# Exploring a minibinder for an Abi family protein

The target is an Abi family protein from Bacteroidota.

Target sequence: MISRTDFVAIDAEIIKAIDDTLNDLRVANQNDYALFLADGEYRKEYDNAAAGFNPNVIDYRMDRYKDASRLTFLSEFLSTFYAFPSTQQATDDNPQRLHMELMVYSHIWEAKPFLKKLHRLAHLNNGEQYVWDVNIPDMGKHDFIRNDIRKTFEDKGNNLFQIIKNGFHTSLRNAFAHAEYFFDTMNGNKRIILDNYNGEPWELQEITFDDWSKRFVYSALLSYHLLSLTHKHRTELIESTGTDLFQIKQPSKTNGFNFVWIKYTKEYDRFNFEQ

Starting binder: SRKDFSEEELEEMVVELIAGKANPIKVVKKLSEDSVYKMIKILQEAVEKTDDKEKLKFILSVVIVLIEDGAATDETMMMLDELKKKVLEKLEAQ

In silico complex, binder last:
């Protein structure tokens, strides 16, 4: 279980870490900030079109619908189990909630859109160029999370390093993905046992329900606030930057990159390439 | 400014687009929302009727330009995403 006090503290910690990182990016390079908000991405299928189409695109609207669906799910899940009505001081130790949390946790840390956005933010925070083609490995995602995302935040001293470390653990993700765990409530115990019967012990062999609740809350709120605050920054873009036009570097086969303009249209909540 | 075109005009535009004889960017930016919807319907029929790889590549180019254009509605975006997947399936079957 987690207390209302701890939940509110973790929520505030995550909001501050993401918002500070986005605001720092805006101040340092508002063109990269706009591109991050516009979700610049390499789309492989564009290579199958007739010649002359640049596969590096922005603001693909179907991806935004999928993001909105995930945001709605996380909002409803958190509102259901973390509302803290009235004088409630903590969540209960409901086994059904804990089972649902294990599934949600695994889904969060396997979600390519979430990992791509974290990766882009980490590398922009490190002063690197925007990464259009983030290659999320099908195997070894835990190394990608630890080495390409978490360590990159750590190298810059960004608080998102610790937030990711508090949420993600390879042993938990692997054990949950393979259903290699069970709940121990015998003799007043309140813990999840990670079952490694056929192999080497996991680095983490058990976790209390209290410690699990904190890890889950860090993971769920990180995923939720990354989407929610990105959307907030989009809707406030013109006010916060003083412009709706941004010059970005788009990769090009012939020139390495082209300088192109993108425009944000607030009434449609959309970025488009300008002529 | 964007314009409504007749179905006959749009059919002629599609014939030239899928033959590679017209620039899809220039054509699509003239289209009203209603004309975008009608062009998607014509392209759906064209995809059903052809297995020609070069025609399918030009159709994909038109679909991409429609997806990136500002006149697409939420409904037409869903139609375009489905059409894109269908074209890619047919291209991969080659």
């Amino acid at each position: 279980m987690i207390s209302r006090t701890d939940f509110v503290a973790i929520d505030a910690e995550i909001i501050k870490a993401i918002d500070d990182t986005l605001n720092d990016l805006r101040v340092a390079n508002q063109n990269d900030y706009a591109l991050f908000l516009a979700d610049g991405e390499y789309r492989k299928e564009y290579d199958n079109a007739a010649a002359g189409f640049n596969p590096n695109v922005i603001d693909y609207r179907m991806d935004r619908y999928k993001d909105a669906s995930r945001l709605t799910f996380l909002s409803e899940f958190l509102s259901t189990f973390y509302a803290f009505p009235s004088t409630q001081q903590a969540t209960d130790d409901n086994p059904q909630r804990l089972h649902m949390e294990l599934m949600v946790y695994s889904h969060i840390w396997e979600a390519k859109p979430f990992l791509k956005k974290l990766h882009r933010l980490a590398h922009l925070n490190n002063g690197e160029q925007y990464v259009w083609d983030v290659n999320i490995p099908d195997m070894g995602k835990h190394d990608f999370i630890r080495n390409d995302i978490r360590k990159t935040f750590e190298d810059k001293g960004n608080n998102l390093f610790q937030i990711i470390k508090n949420g993600f653990h390879t042993s938990l993700r692997n054990a949950f993905a393979h259903a290699e765990y069970f709940f121990d409530t015998m003799n007043g115990n309140k813990r999840i046992i990670l079952d490694n019967y056929n192999g080497e012990p996991w680095e983490l062999q058990e976790i209390t329900f209290d410690d699990w609740s904190k890890r889950f809350v860090y993971s769920a709120l990180l995923s939720y606030h990354l989407l929610s605050l990105t959307h907030k920054h989009r809707t406030e873009l013109i006010e916060s930057t003083g412009t709706d036009l941004f010059q970005i570097k788009q990769p090009s086969k012939t020139n390495g990159f082209n300088f192109v303009w993108i425009k944000y249209t607030k009434e449609y909540d959309r970025f488009n390439f300008e002529q | 400014s964007r314009k409504d075109f007749s179905e006959e005009e749009l059919e002629e535009m599609v014939v030239e687009l899928i033959a590679g004889k017209a620039n899809p960017i220039k054509v699509v930016k003239k289209l009203s929302e209603d004309s975008v919807y009608k062009m998607i319907k014509i392209l759906q029929e064209a995809v059903e009727k052809t297995d020609d790889k070069e025609k399918l590549k030009f159709i994909l180019s038109v679909v991409i330009v429609l997806i990136e254009d500002g006149a697409a509605t939420d409904e037409t975006m869903m139609m375009l995403d489905e059409l894109k997947k269908k074209v890619l399936e047919k291209l991969e079957a080659q």

Every structure and binding effect described here is a computational prediction, not a measurement.

## 1. S61V

Can S61V be regarded as beneficial for engaging the target?

Prediction: No, it is detrimental.

In the starting design, Ser61 on binder helix 4 hydrogen-bonds to the backbone of target Ala50 and rests against target Phe53. With valine there, the binder cannot be placed reliably. Losing the serine hydroxyl is a plausible cause. The starting design remains the current lead.

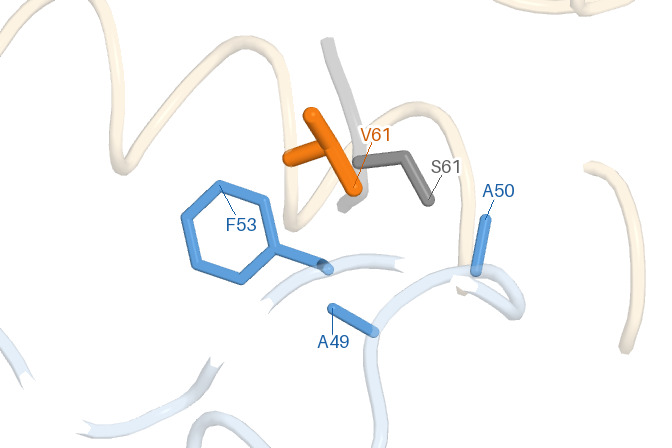
S61V beside target Ala49, Ala50 and Phe53, with the old side chain gray, the new one orange and target residues blue. These views use one predicted model apiece and draw its polar contacts as dashes; a bond that most other predictions lack is treated as absent in the text.

## 2. V65A

Does V65A leave the binder binding better or worse than the current lead?

Prediction: Better.

Val65, on binder helix 4, sits against target Phe53, whereas alanine only grazes the ring. Elsewhere, binder Ile25 now meets that ring, binder Lys57 settles against target Ala50, and the backbone of binder Gly70 hydrogen-bonds to target Arg61. The smaller side chain may let the surrounding surfaces fit together more closely. V65A is carried forward.

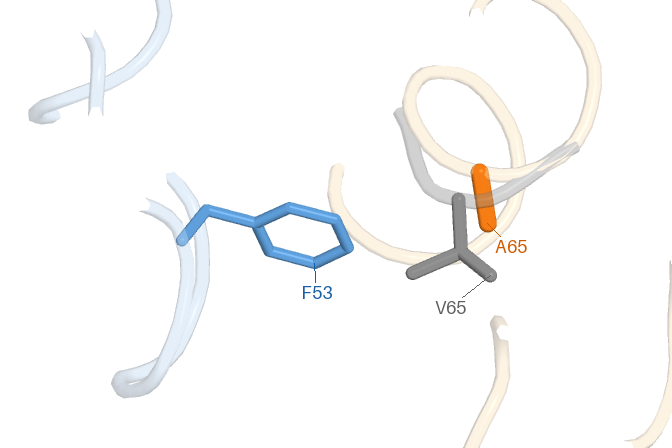
V65A beside target Phe53.

## 3. I64M

If we swap in I64M, does the binder hold onto the target any differently?

Prediction: Yes, its grip weakens.

Isoleucine and methionine at this helix 4 position both contact target Tyr46 and Phe53. Binder Asp74 even gains a hydrogen bond to target Tyr65, and binder Met78 meets target Met62. The contacts don't explain the decline, though flexible methionine may cost more to fix in place. Ile64 stays.

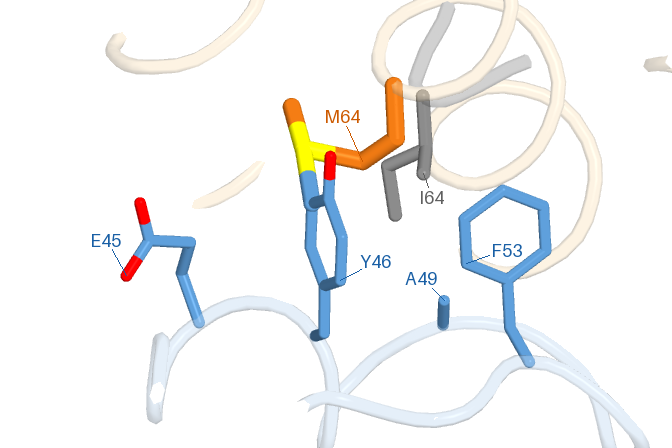
I64M with target Glu45, Tyr46, Ala49 and Phe53.

## 4. M77F

Does M77F count as beneficial for target engagement?

Prediction: No, it makes little difference.

Met77, on binder helix 5, lies against target Arg61. Phenylalanine keeps that contact and also reaches target Tyr60, Met62 and Tyr65. Touching more of the target does not guarantee better predicted binding, and the current lead is unchanged.

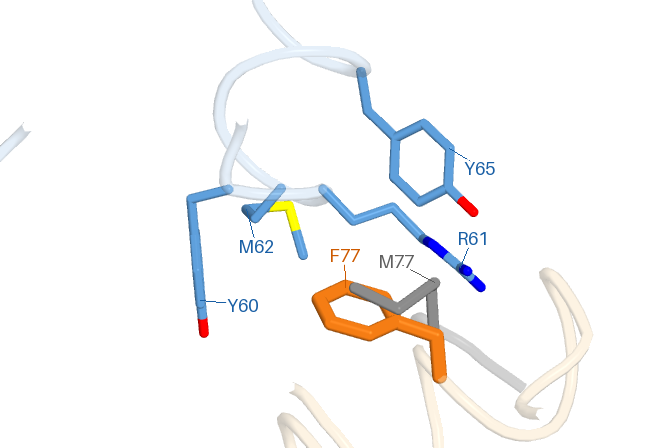
M77F with target Tyr60, Arg61, Met62 and Tyr65.

## 5. E68A

Is binding better or worse with E68A than with the current lead?

Prediction: Worse.

Glu68, on binder helix 4, leans on target Tyr46 and hydrogen-bonds to it. Alanine retains only the backbone hydrogen bond to target Arg270. New hydrogen bonds from binder Asp69 to target Asn272 and from binder Asp74 to target Tyr65 apparently cannot replace glutamate's reach and polar tip. Glu68 stays.

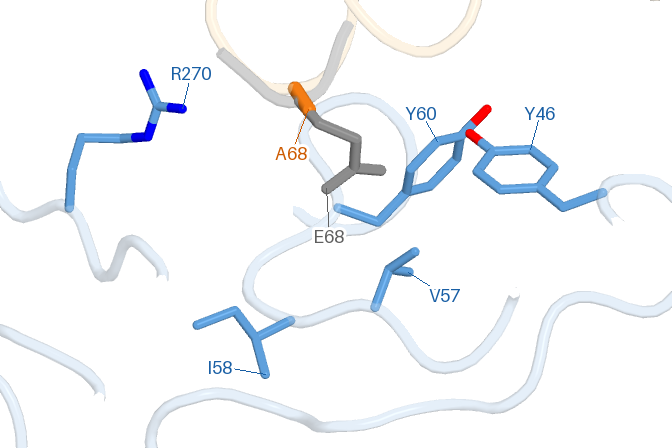
E68A with target Tyr46, Val57, Ile58, Tyr60 and Arg270.

## 6. A72L

With A72L swapped in, does the binder's hold change?

Prediction: Yes, it holds on better.

Ala72, in a binder loop, hydrogen-bonds through its backbone to target Arg61. Leucine nestles against that arginine instead, and binder Met78 gains contact with target Met62. Arginine has a hydrocarbon stretch below its charged tip, which may suit leucine's nonpolar side chain. The current lead becomes V65A/A72L.

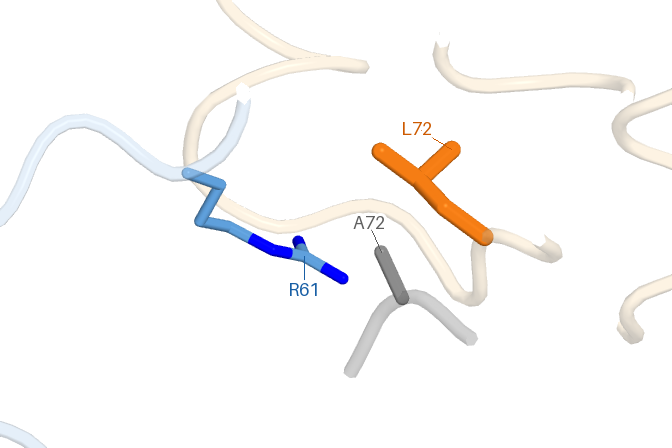
A72L beside target Arg61.

## 7. S61I/K84W

Can S61I/K84W be considered beneficial for engaging the target?

Prediction: No, it is highly detrimental.

In the current lead, binder Ser61 hydrogen-bonds to the backbones of target Ala50 and Ala51. Lys84, on binder helix 5, forms a salt bridge with target Glu45 and a hydrogen bond with target Tyr60. This candidate yields no trustworthy bound arrangement, so its contacts are unknown. The result echoes S61V, but the bulky tryptophan could also contribute. Neither mutation is kept.

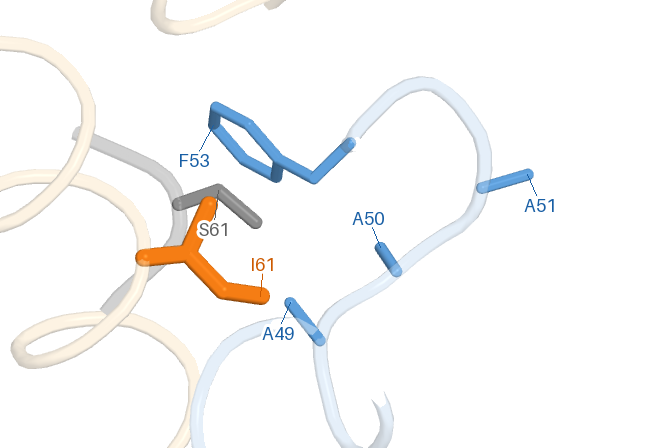
S61I with target Ala49, Ala50, Ala51 and Phe53.

## 8. L60I/D74I

Does L60I/D74I bind better or worse than the current lead?

Prediction: Worse.

Leu60, on binder helix 4, touches target Asn48 and Ala49, while isoleucine reaches only Ala49. On binder helix 5, position 74 meets target Tyr65 as either aspartate or isoleucine. Binder Met78 also loses contact with target Met62. Sparser packing may explain the result, though neither mutation can be blamed alone. The current lead stands.

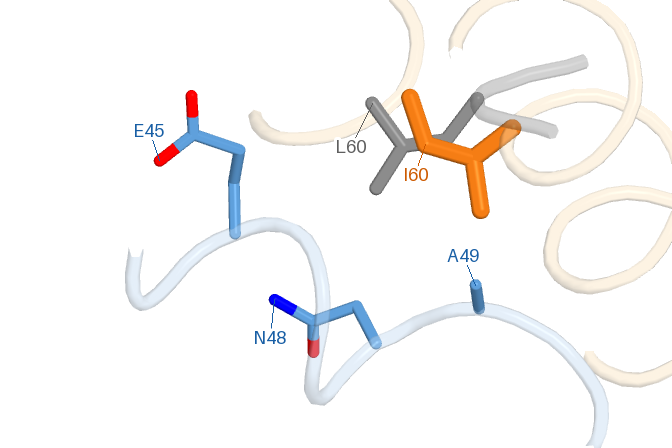
L60I with target Glu45, Asn48 and Ala49.

## 9. G70A/K84L

If we swap in G70A/K84L, does the binder hold on any differently?

Prediction: Yes, its hold improves.

In the binder loop, Ala70 preserves glycine's backbone hydrogen bond to target Arg61. Binder Leu84 only brushes target Glu45 and Tyr60, giving up lysine's salt bridge and hydrogen bond, but it also removes a positive charge near target Arg43. Binder Leu88 loses contact with target Asn48.

Reduced repulsion or a stiffer loop could outweigh those losses, but the paired mutations leave the credit unresolved. Both join the current lead.

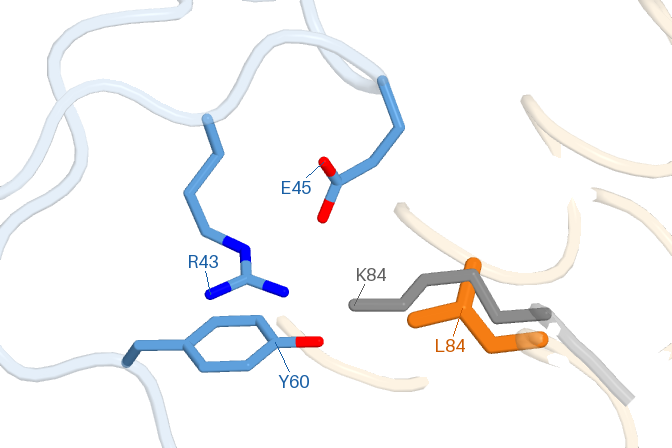
K84L with target Arg43, Glu45 and Tyr60.

## 10. K49E/I64F

Is K49E/I64F beneficial for target engagement?

Prediction: No, it is strongly detrimental.

Position 49, on binder helix 3, makes no lasting target contact with either charge. Binder Ile64 fits against target Glu45, Tyr46 and Phe53, and phenylalanine adds target Ala49. Binder Ser61 also gains contact with target Phe53. The added contacts don't account for the drop: the ring may be too bulky, or the charge reversal may act indirectly. Both mutations are dropped.

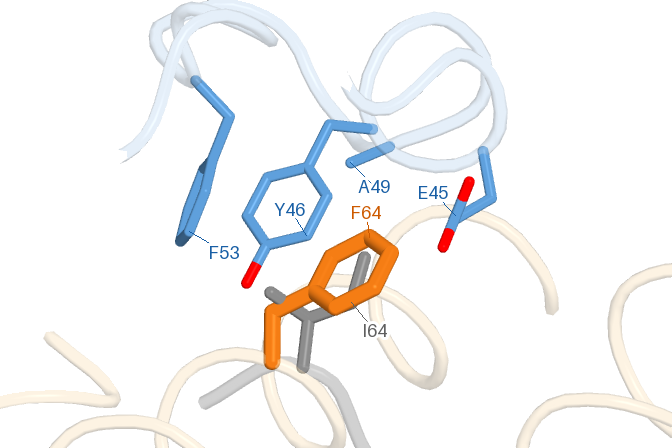
I64F with target Glu45, Tyr46, Ala49 and Phe53.

## 11. S61L

Does S61L leave binding better or worse than in the current lead?

Prediction: Far worse.

Leucine contacts target Ala49, Ala51 and Phe53 but lacks serine's hydrogen bonds to the target backbone. Target Ala50 also loses its backbone hydrogen bond with binder Lys57 and its contact with binder Phe58. Together with S61V, this suggests that a small hydroxyl-bearing side chain holds the target loop close to helix 4. Ser61 stays.

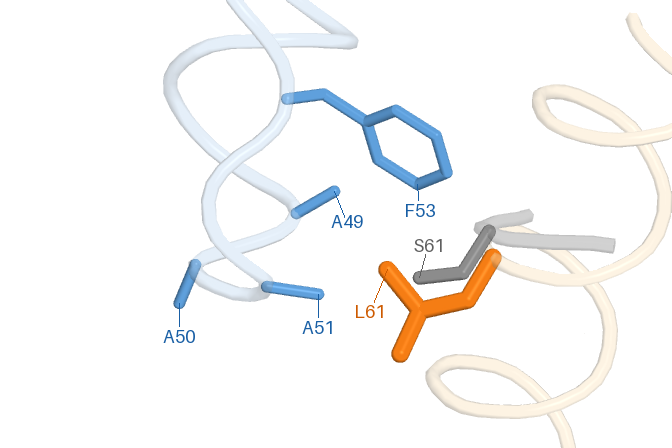
S61L with target Ala49, Ala50, Ala51 and Phe53.

## 12. K57M/A70L

Does swapping in K57M/A70L alter the binder's hold?

Prediction: Yes, it holds less well.

On binder helix 4, Met57 keeps lysine's backbone hydrogen bond to target Ala50 and adds packing against target Ala49 and Ala50. Binder Leu70 trades the backbone bond to target Arg61 for contacts with target Tyr268, Arg270 and Asn272.

Target Arg61 gains a hydrogen bond with the backbone of binder Leu72 and a salt bridge with binder Asp74, but loses its bond to the backbone of binder Ile67. The salt bridge between binder Asp81 and target Lys66 also disappears. This rearrangement may be the cost, though neither mutation is tested alone. The current lead stands.

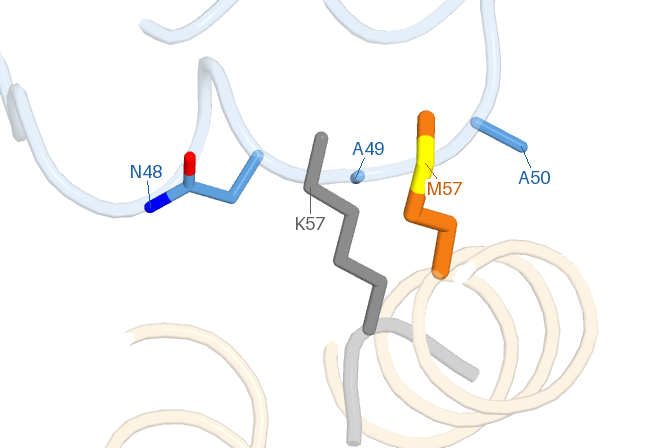
K57M with target Asn48, Ala49 and Ala50.

## 13. I64Y/D74Q

Can I64Y/D74Q be regarded as beneficial for engaging the target?

Prediction: No, it is very detrimental.

Binder Tyr64 keeps isoleucine's partners, reaches target Ala49 and hydrogen-bonds to the backbone of target Glu45. Binder Gln74 stays against target Tyr65 and adds a hydrogen bond to it. Binder Lys85 no longer sits near the like charge of target Lys66, while binder Leu88 loses contact with target Glu45.

These mostly attractive-looking changes explain little. As with phenylalanine, a ring at position 64 may fit poorly, but each came with a second mutation. This candidate is set aside.

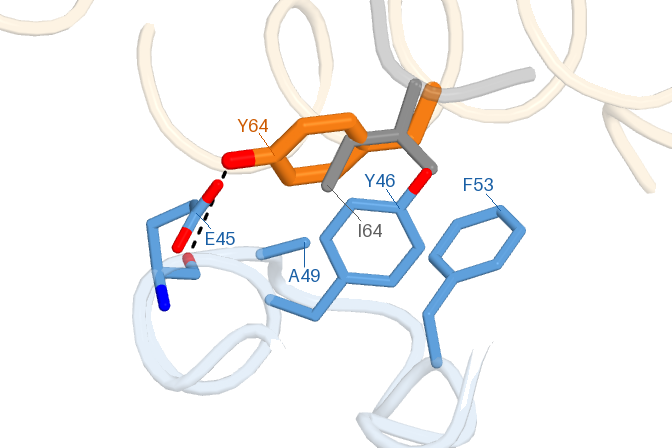
I64Y with target Glu45, Tyr46, Ala49 and Phe53.

## 14. L60K/E68M

Compared with the current lead, does L60K/E68M bind better or worse?

Prediction: Much worse.

In the current lead, binder Leu60 rests on target Ala49, and binder Glu68 hydrogen-bonds to target Tyr46 and forms a salt bridge with target Arg270. No dependable placement emerges for this candidate. Lysine brings charge to a nonpolar contact, and methionine removes charge from a polar one, so either could be responsible. Neither is kept.

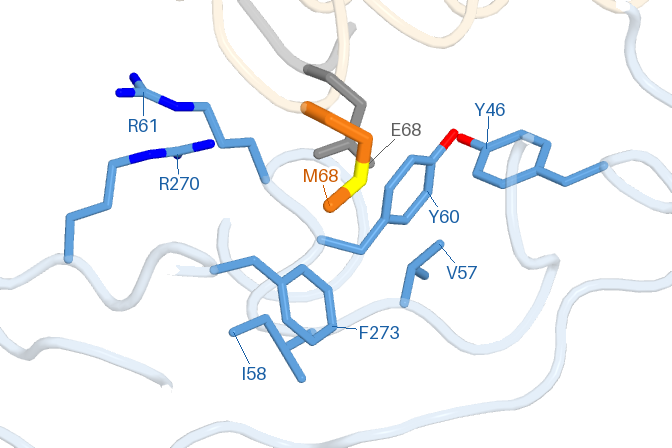
E68M with nearby target residues, including Tyr46, Tyr60, Arg61 and Arg270.

## The best design

The best candidate is V65A/G70A/A72L/K84L, predicted to bind far better than the starting design, with a confidently modelled interface.

Final sequence: SRKDFSEEELEEMVVELIAGKANPIKVVKKLSEDSVYKMIKILQEAVEKTDDKEKLKFILSVVIALIEDAALTDETMMMLDELLKKVLEKLEAQ

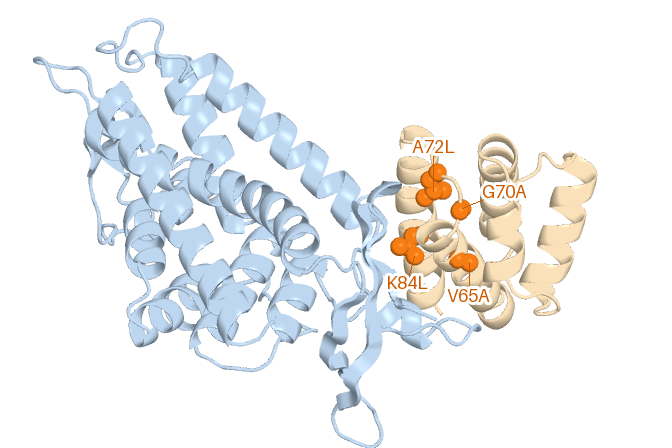
The final complex, with the target pale blue, the binder pale orange and the side chains that differ from the start as orange spheres.

## What this target wants

The predictions favor an interface built around binder helix 4. Position 61 suits a small hydrogen-bonding serine facing the backbone of target Ala50 and Ala51. Position 64 suits a branched, nonpolar isoleucine against target Tyr46 and Phe53. Position 68 suits a glutamate reaching target Tyr46 and Arg270. At position 65, alanine is preferred to valine.

In the binder loop, the predictions favor Leu72 against target Arg61, alongside backbone hydrogen bonds to that arginine. Binder helix 5 extends the interface over target Met62 and Tyr65. Binder Ala70 and Leu84 are supported only as a pair.

The results argue against larger nonpolar residues at binder position 61, removing the acid at 68, and methionine or, less certainly, aromatic rings at 64. Extra contacts alone are a poor guide to predicted binding here.